Client: The target is the bacterial tRNA threonylcarbamoyladenosine biosynthesis protein TsaE: MSIIRAWKKVLVSDLGNIAIEMKEVIQPPSVIILDGPVGAGKTTFAKIFLDKKQSNSPTYSIINEVDNLLHADLYRIEKKEELLFLEIPMYLEEKDYFLIEWGMPYLHELQRIIGDEFKFYQLNIEINENQSRNFILKKL

The starting minibinder is: SPDREKLLRLVPEFREDFLKKQGPYMTEDHKERLEKILERIKKNLTLKQFKGFARMIDFYAELDTDAEAIVSFMEEMVSKFEEKNRARQ

This is the structural model for those sequences.
């Protein structure tokens, strides 16, 4: 595991530039695991990274698909066996980025299910005392 | 196509490996259903879909499930891939 890039004292206004810089250094197709405490800004960053695709779908789903983009929030998953029933392989064709919130507990299982065609990254978000963030991007 | 040729080589390898591990616990009905599943895969799934299928079956088999559950899960997955492929056309 190696650090690719780090951003310190990040504010909400910086997120667009960070998303651009990340796309320049990661290799699609990519899984990006968003790691950090509740309220760190994982969902906000995921929406900015995916370029805020709007959807009129009324149906709740753990996995959301828009064009070549996937977004999942595994917060409610309690056991690794539940990953089977998300049917992840159904989504993987023609995808560039798969952002996964709360995925670190299941890294091994996700790598096994998704396979080695996707490159795996972790974006760790730390909250500073002044409420700014540090973002640390690692290749897994 | 190269993907088609690779799929046709890999499905028999999957079959052999699956039967080596699970065959002792399968009825003749399960084995007949497996053969039908494999023909549907060769006919209807892409190489990438098959690889995802195989990884999921490998994971599911580790959960100490019986042969009926595994074969039924295979049938369900193949059907869902076939449905997705029809929707694209």
């Amino acid at each position: 595991m190696s650090i690719i890039r780090a951003w310190k004292k990040v504010l909400v206004s910086d997120l667009g530039n960070i998303a651009i810089e990340m796309k320049e250094v990661i290799q699609p197709p990519s899984v990006i695991i968003l790691d950090g405490p509740v309220g760190a800004g994982k969902t906000t960053f995921a929406k900015i990274f995916l370029d805020k695709k709007q959807s009129n779908s009324p149906t709740y789903s753990i996995i959301n698909e828009v064009d070549n983009l996937l977004h999942a929030d595994l917060y409610r998953i309690e056991k690794k066996e539940e990953l089977l029933f998300l049917e992840i392989p159904m989504y993987l064709e023609e995808k560039d980025y798969f952002l996964i919130e709360w995925g670190m507990p299941y890294l091994h299982e996700l790598q096994r299910i998704i396979g080695d065609e996707f490159k795996f990254y972790q974006l760790n978000i730390e909250i500073n005392e002044n409420q700014s963030r540090n973002f640390i991007l690692k290749k897994l | 196509s190269p993907d088609r040729e690779k799929l046709l080589r890999l499905v028999p390898e999957f079959r052999e490996d699956f039967l080596k591990k699970q065959g002792p616990y399968m009825t003749e009905d399960h084995k007949e259903r497996l053969e039908k599943i494999l023909e549907r895969i060769k006919k209807n799934l892409t190489l990438k879909q098959f690889k995802g299928f195989a990884r999921m079956i490998d994971f599911y088999a580790e959960l100490d499930t019986d042969a009926e559950a595994i074969v039924s899960f295979m049938e369900e997955m193949v059907s869902k891939f076939e449905e997705k492929n029809r929707a694209r056309q």

Consultant: All structures and changes in binding here are predictions, not measurements.

Client: The binder's loop residue T46 hydrogen-bonds to target E93. Does T46→A reduce the predicted hold?

Consultant: No, it is about the same. Alanine only grazes E93, while binder R55 gains contact with target R112. The hydrogen bond seems dispensable. The starting design remains the template, the best so far, on which each variant is built.

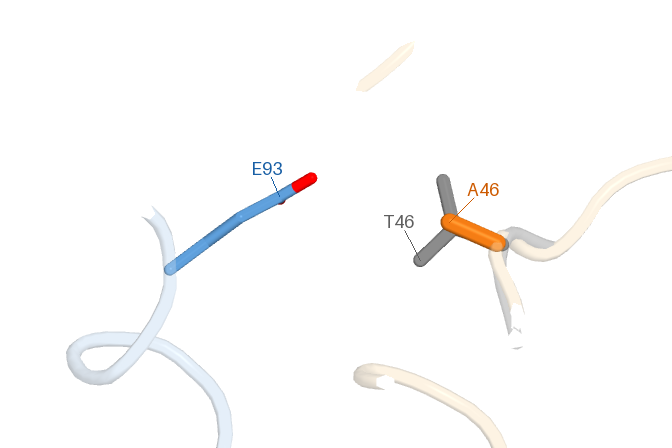
T46→A beside target E93, with the old side chain gray, the new one orange and target residues blue. Here and below, any dashes link polar atoms that lie close in one sampled model; the discussion ignores those that don't recur across predictions.

Client: Binder E62 in helix 3 forms a salt bridge with target R112, and F73 in helix 4 brushes target F85. Is E62→W with F73→M predicted to strengthen or weaken binding?

Consultant: To weaken it greatly. No reliable bound arrangement emerges, so contacts cannot explain the loss, and neither edit can be blamed alone.

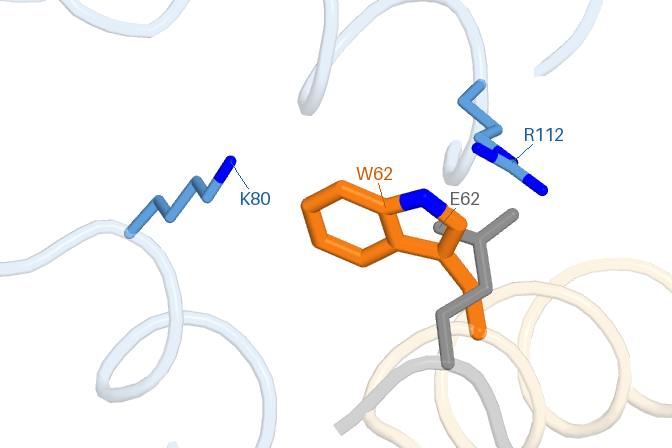
E62→W with target K80 and R112.

Client: Binder H30 in helix 2 has no lasting target contact. Is predicted binding better after H30→N?

Consultant: Not better; essentially unchanged. Binder R55 picks up target R112, but the asparagine makes no steady contact, probably because it lies outside the interface.

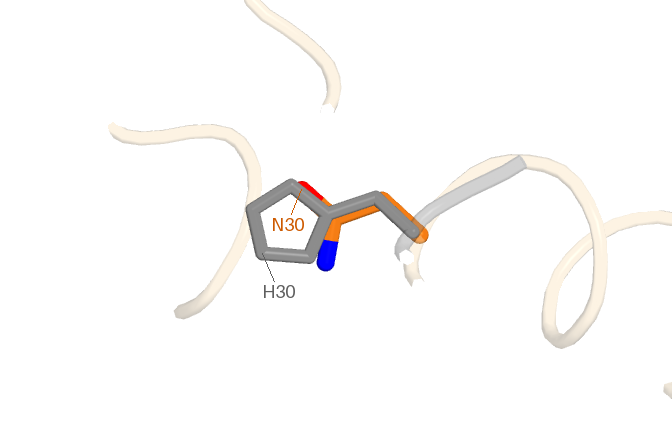
H30→N, with no target residue near enough to draw.

Client: Binder D58 in helix 3 pairs with target R112. With D58→E, would the modelled hold be firmer?

Consultant: No, about as firm as before. The longer glutamate hardly meets R112, suggesting that this salt bridge adds little here.

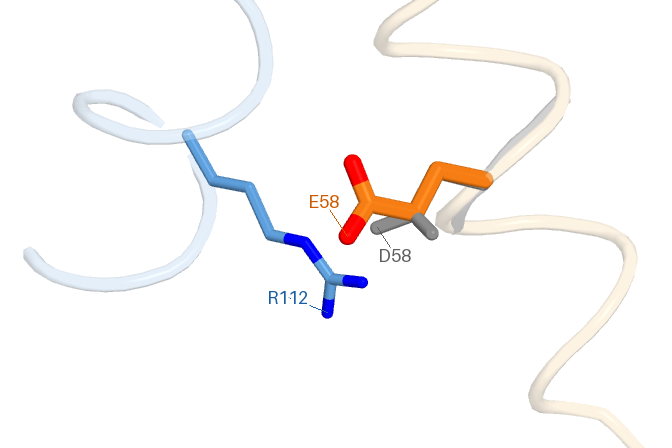
D58→E with target R112.

Client: Binder E62 bridges to target R112, while loop residue D64 has no steady partner. Does E62→D with D64→S reduce the predicted hold?

Consultant: No, it becomes much firmer, and this variant is now the template. D62 keeps the bridge and also rests against R112; S64 stays unengaged. Binder D58 gains a backbone hydrogen bond with R112, and R55 packs against target I114. The shorter acid may seat the helix better, or removing the loop's charge may help; the edits are not separated.

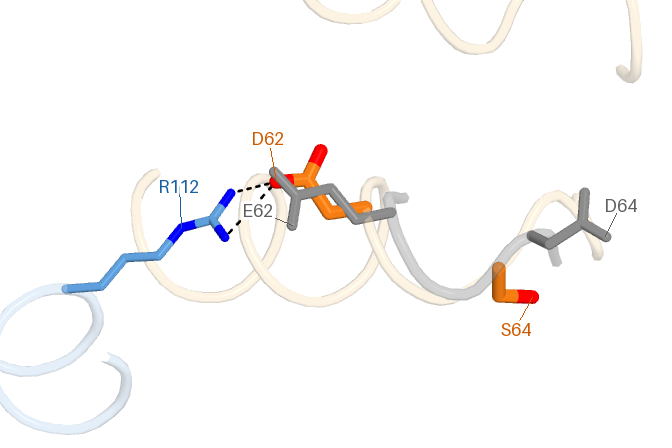
E62→D and D64→S with target R112.

Client: Binder R55 in helix 3 hydrogen-bonds to the backbone of target I113 and I114, and lies against both and G115. Should R55→F strengthen or weaken predicted binding?

Consultant: Weaken it sharply. The binder can no longer be placed with confidence. Phenylalanine cannot donate hydrogen bonds to backbone carbonyls as arginine does, so an anchor is probably lost.

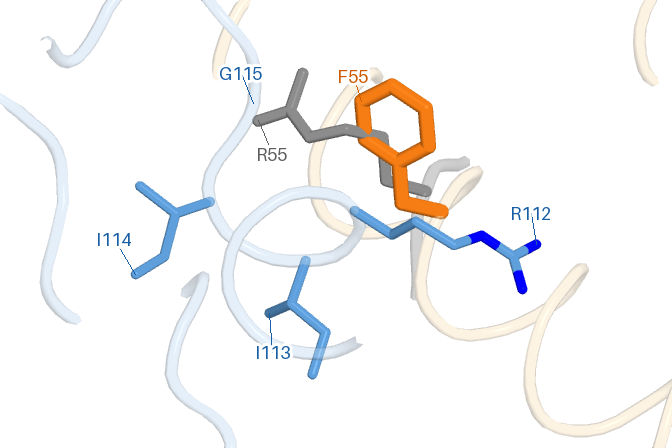
R55→F with target R112, I113, I114 and G115.

Client: Binder K51 in helix 3 makes no consistent target contact. Is computed binding better after K51→E?

Consultant: No, much the same. Glutamate also finds no partner, which may be why reversing the charge is tolerated. Binder K48 gains a salt bridge to target E117, without evident benefit.

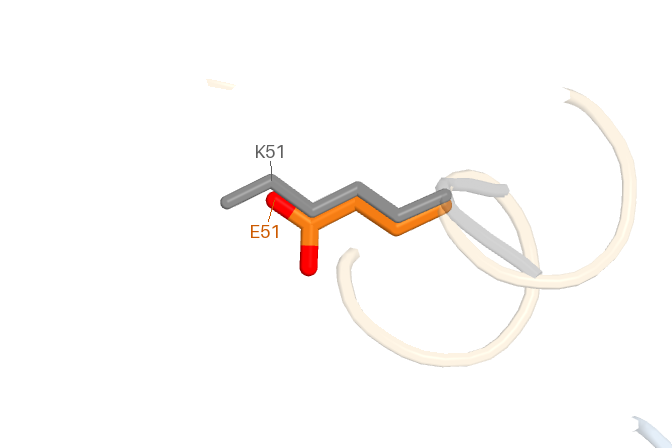
K51→E, with no target residue close enough to show.

Client: Binder M56 in helix 3 sits against target L84, P89 and I113. Would M56→L give a firmer predicted hold?

Consultant: Yes, firmer, and the edit joins the template. Leucine meets the same residues; being branched and less flexible, it may fit this hydrophobic patch at less cost. Binder M77 now touches target E87 and M90. Less favorably, binder K21 approaches the like-charged target R112, and D62 loses its packing there.

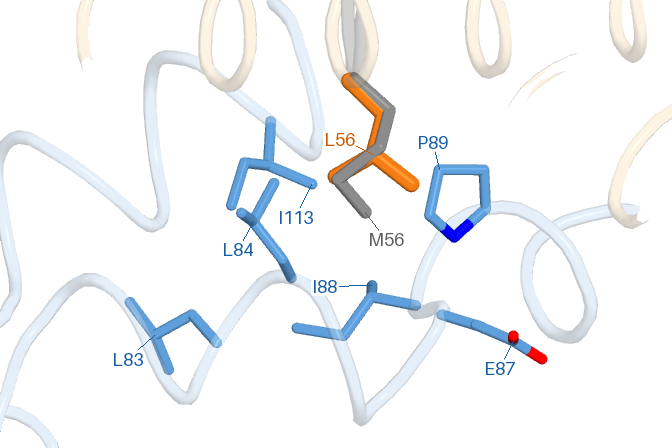
M56→L among target L83, L84, E87, I88, P89 and I113.

Client: Binder L56 now covers that patch. Does L56→S reduce the modelled hold?

Consultant: Yes, the hold is reduced. Serine scarcely reaches target L84, P89 and I113, and binder M77 loses target E87. A small polar group likely leaves bare a surface that methionine and leucine both bury.

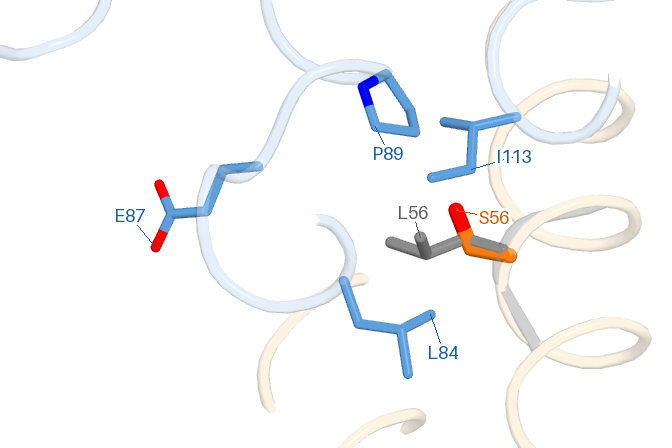
L56→S with target L84, E87, P89 and I113.

Client: In this template, binder F73 skims target L84 and E87. Is F73→N predicted to strengthen or weaken binding?

Consultant: To weaken it. Asparagine has no steady target contact, and binder M77 comes away from target E87 and M90. The ring may support neighboring side chains that do the packing.

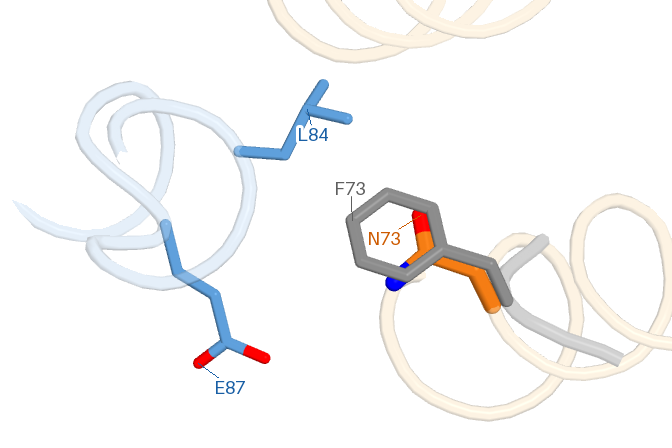
F73→N with target L84 and E87.

Client: Binder K48 in helix 3 lightly touches target E93 and E117. Is predicted binding better after K48→R?

Consultant: No, it is worse. Arginine settles against E93, and binder K84 gains a salt bridge with target E65. These added contacts do not explain the decline.

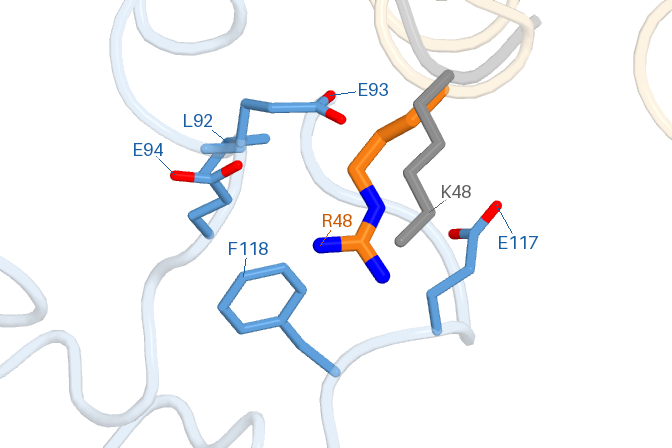
K48→R with target L92, E93, E94, E117 and F118.

Client: Binder K84 in helix 4 hydrogen-bonds to the backbone of target M90. With K84→Y, would the computed hold be firmer?

Consultant: No, less firm. Tyrosine leans on M90 without that bond. Binder T46 loses its hydrogen bond to target E93, and Q49 its packing there. Those losses apparently outweigh a new salt bridge from binder R88 to target E94.

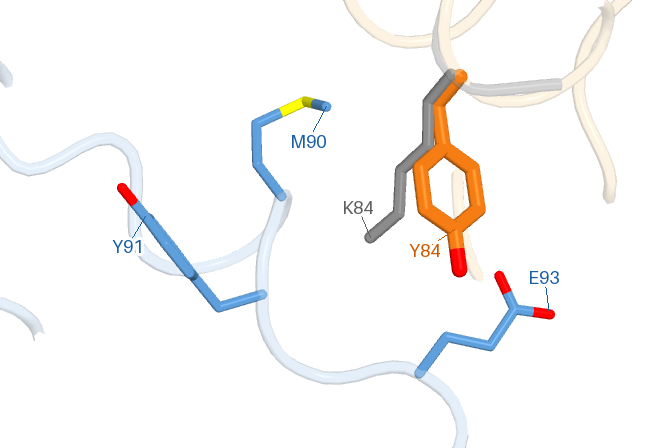
K84→Y with target M90, Y91 and E93.

Client: Binder Q49 in helix 3 touches and hydrogen-bonds to target E93, while K84 bonds to target M90. Does Q49→N with K84→M reduce the predicted hold?

Consultant: Yes, greatly. The shorter asparagine hardly reaches E93, and methionine offers M90 only packing. Binder R55 loses both backbone bonds and pairs with target E117, while binder K48 meets E93. Lost hydrogen bonds are a plausible cause, though each edit's share is unknown.

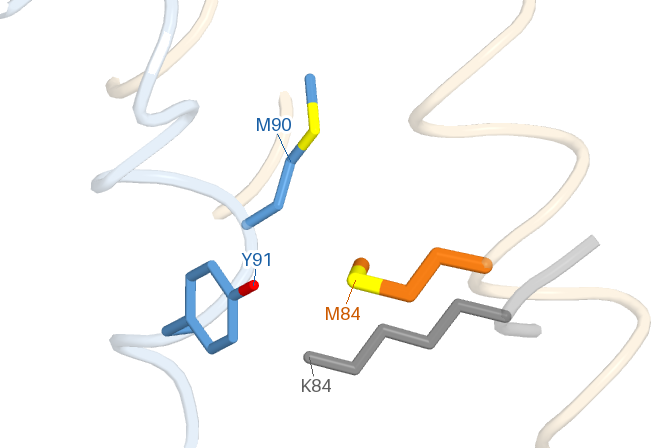
K84→M with target M90 and Y91.

Client: Binder G52 in helix 3 just grazes target P89, and R55 bonds to the backbone of target I113 and I114. Is G52→I with R55→F expected to strengthen or weaken binding?

Consultant: To weaken it severely, leaving no dependable bound structure. R55→F has a similar effect alone on an earlier template, so it could account for this; isoleucine's effect remains unclear.

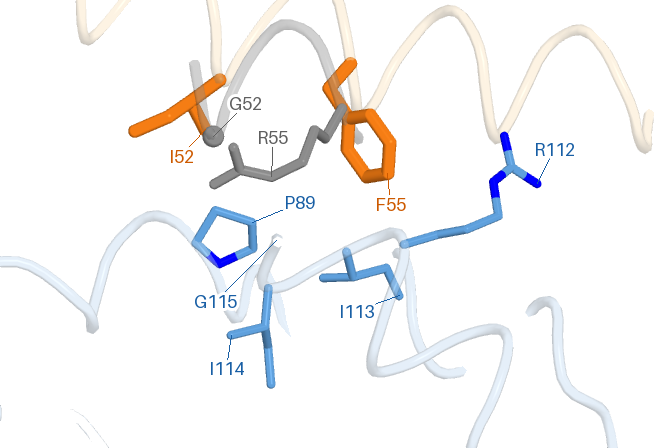
G52→I and R55→F with target P89, R112, I113, I114 and G115.

Client: Binder D62 forms a salt bridge with target R112. Is modelled binding better after D62→S?

Consultant: Not better; about level. Serine barely meets R112, and binder D58 loses its backbone bond there, but binder K21 no longer sits near that positive charge. Lost attraction and relieved repulsion may cancel. Either way, an acid seems optional at this position.

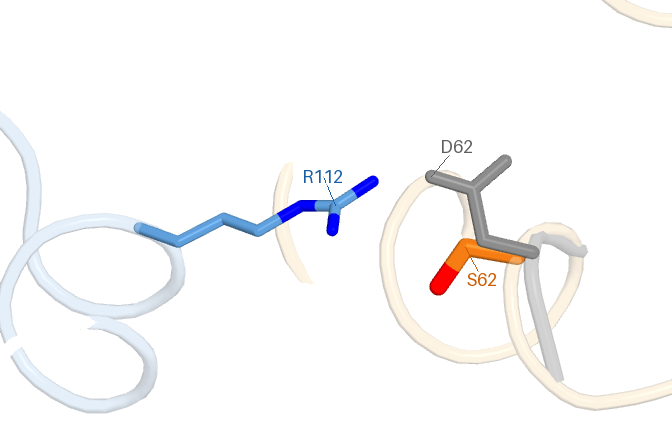
D62→S with target R112.

Client: Binder F81 in helix 4 rests on target P89 and M90. Would F81→Y make the predicted hold firmer?

Consultant: No, about as firm as before. Tyrosine keeps only M90. Binder T46 loses its bond to target E93 and M77 its contact with target E87, while binder K84 gains a bridge to E93, perhaps compensating.

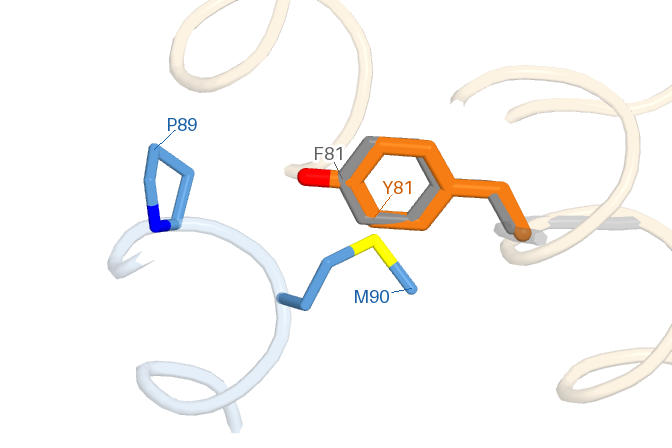
F81→Y with target P89 and M90.

Client: Binder K48 has only glancing contact with target E93 and E117. Does K48→P reduce the computed hold?

Consultant: No, it is essentially unaffected. Proline just brushes E93. It often disrupts helices, but is probably tolerated this near the start of helix 3.

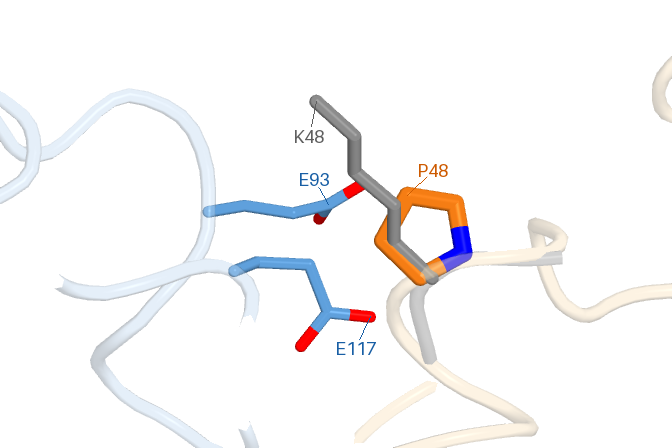
K48→P with target E93 and E117.

Client: Which design comes out best overall?

Consultant: The template carrying M56→L, E62→D and D64→S. Its interface is confidently modelled, and it is predicted to bind far better than the start: SPDREKLLRLVPEFREDFLKKQGPYMTEDHKERLEKILERIKKNLTLKQFKGFARLIDFYADLSTDAEAIVSFMEEMVSKFEEKNRARQ

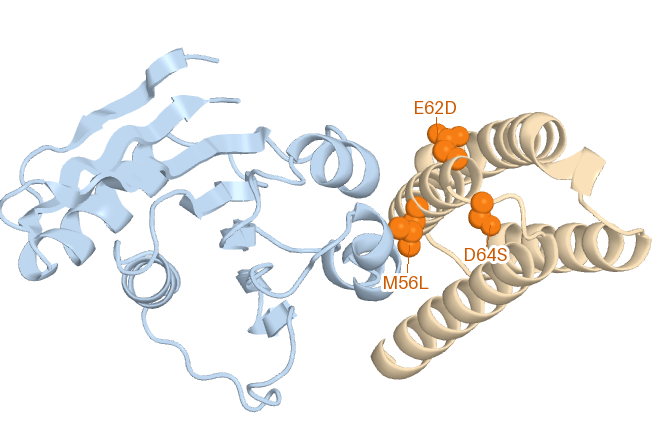
The whole final complex, with the target pale blue, the binder pale orange and side chains that differ from the start as orange spheres.

Client: What does this target want from a binder?

Consultant: The predictions favor hydrophobic cover for target L84, P89 and I113. At binder position 56, leucine does better than methionine or serine. Binder F59, Y60 and L63 also pack around target L84, though no variant tests them. On helix 4, binder M77, K80 and F81 meet target M90, with tyrosine tolerated at 81 and F73 apparently lending support.

Around that core, they favor long hydrogen-bond donors reaching the target's backbone: binder R55 for target I113 and I114, and binder K84 for target M90. Binder D58 and D62 face target R112, and binder T46, Q49 and R88 face target E93, although the contacts from 46, 58 and 62 each appear individually dispensable. D62 and S64 are favored as a pair over the starting residues.

In the binder, the predictions argue against aromatic replacements for R55 or K84, small polar residues at 56 or 73, and arginine at 48, as well as E62→W with F73→M and Q49→N with K84→M.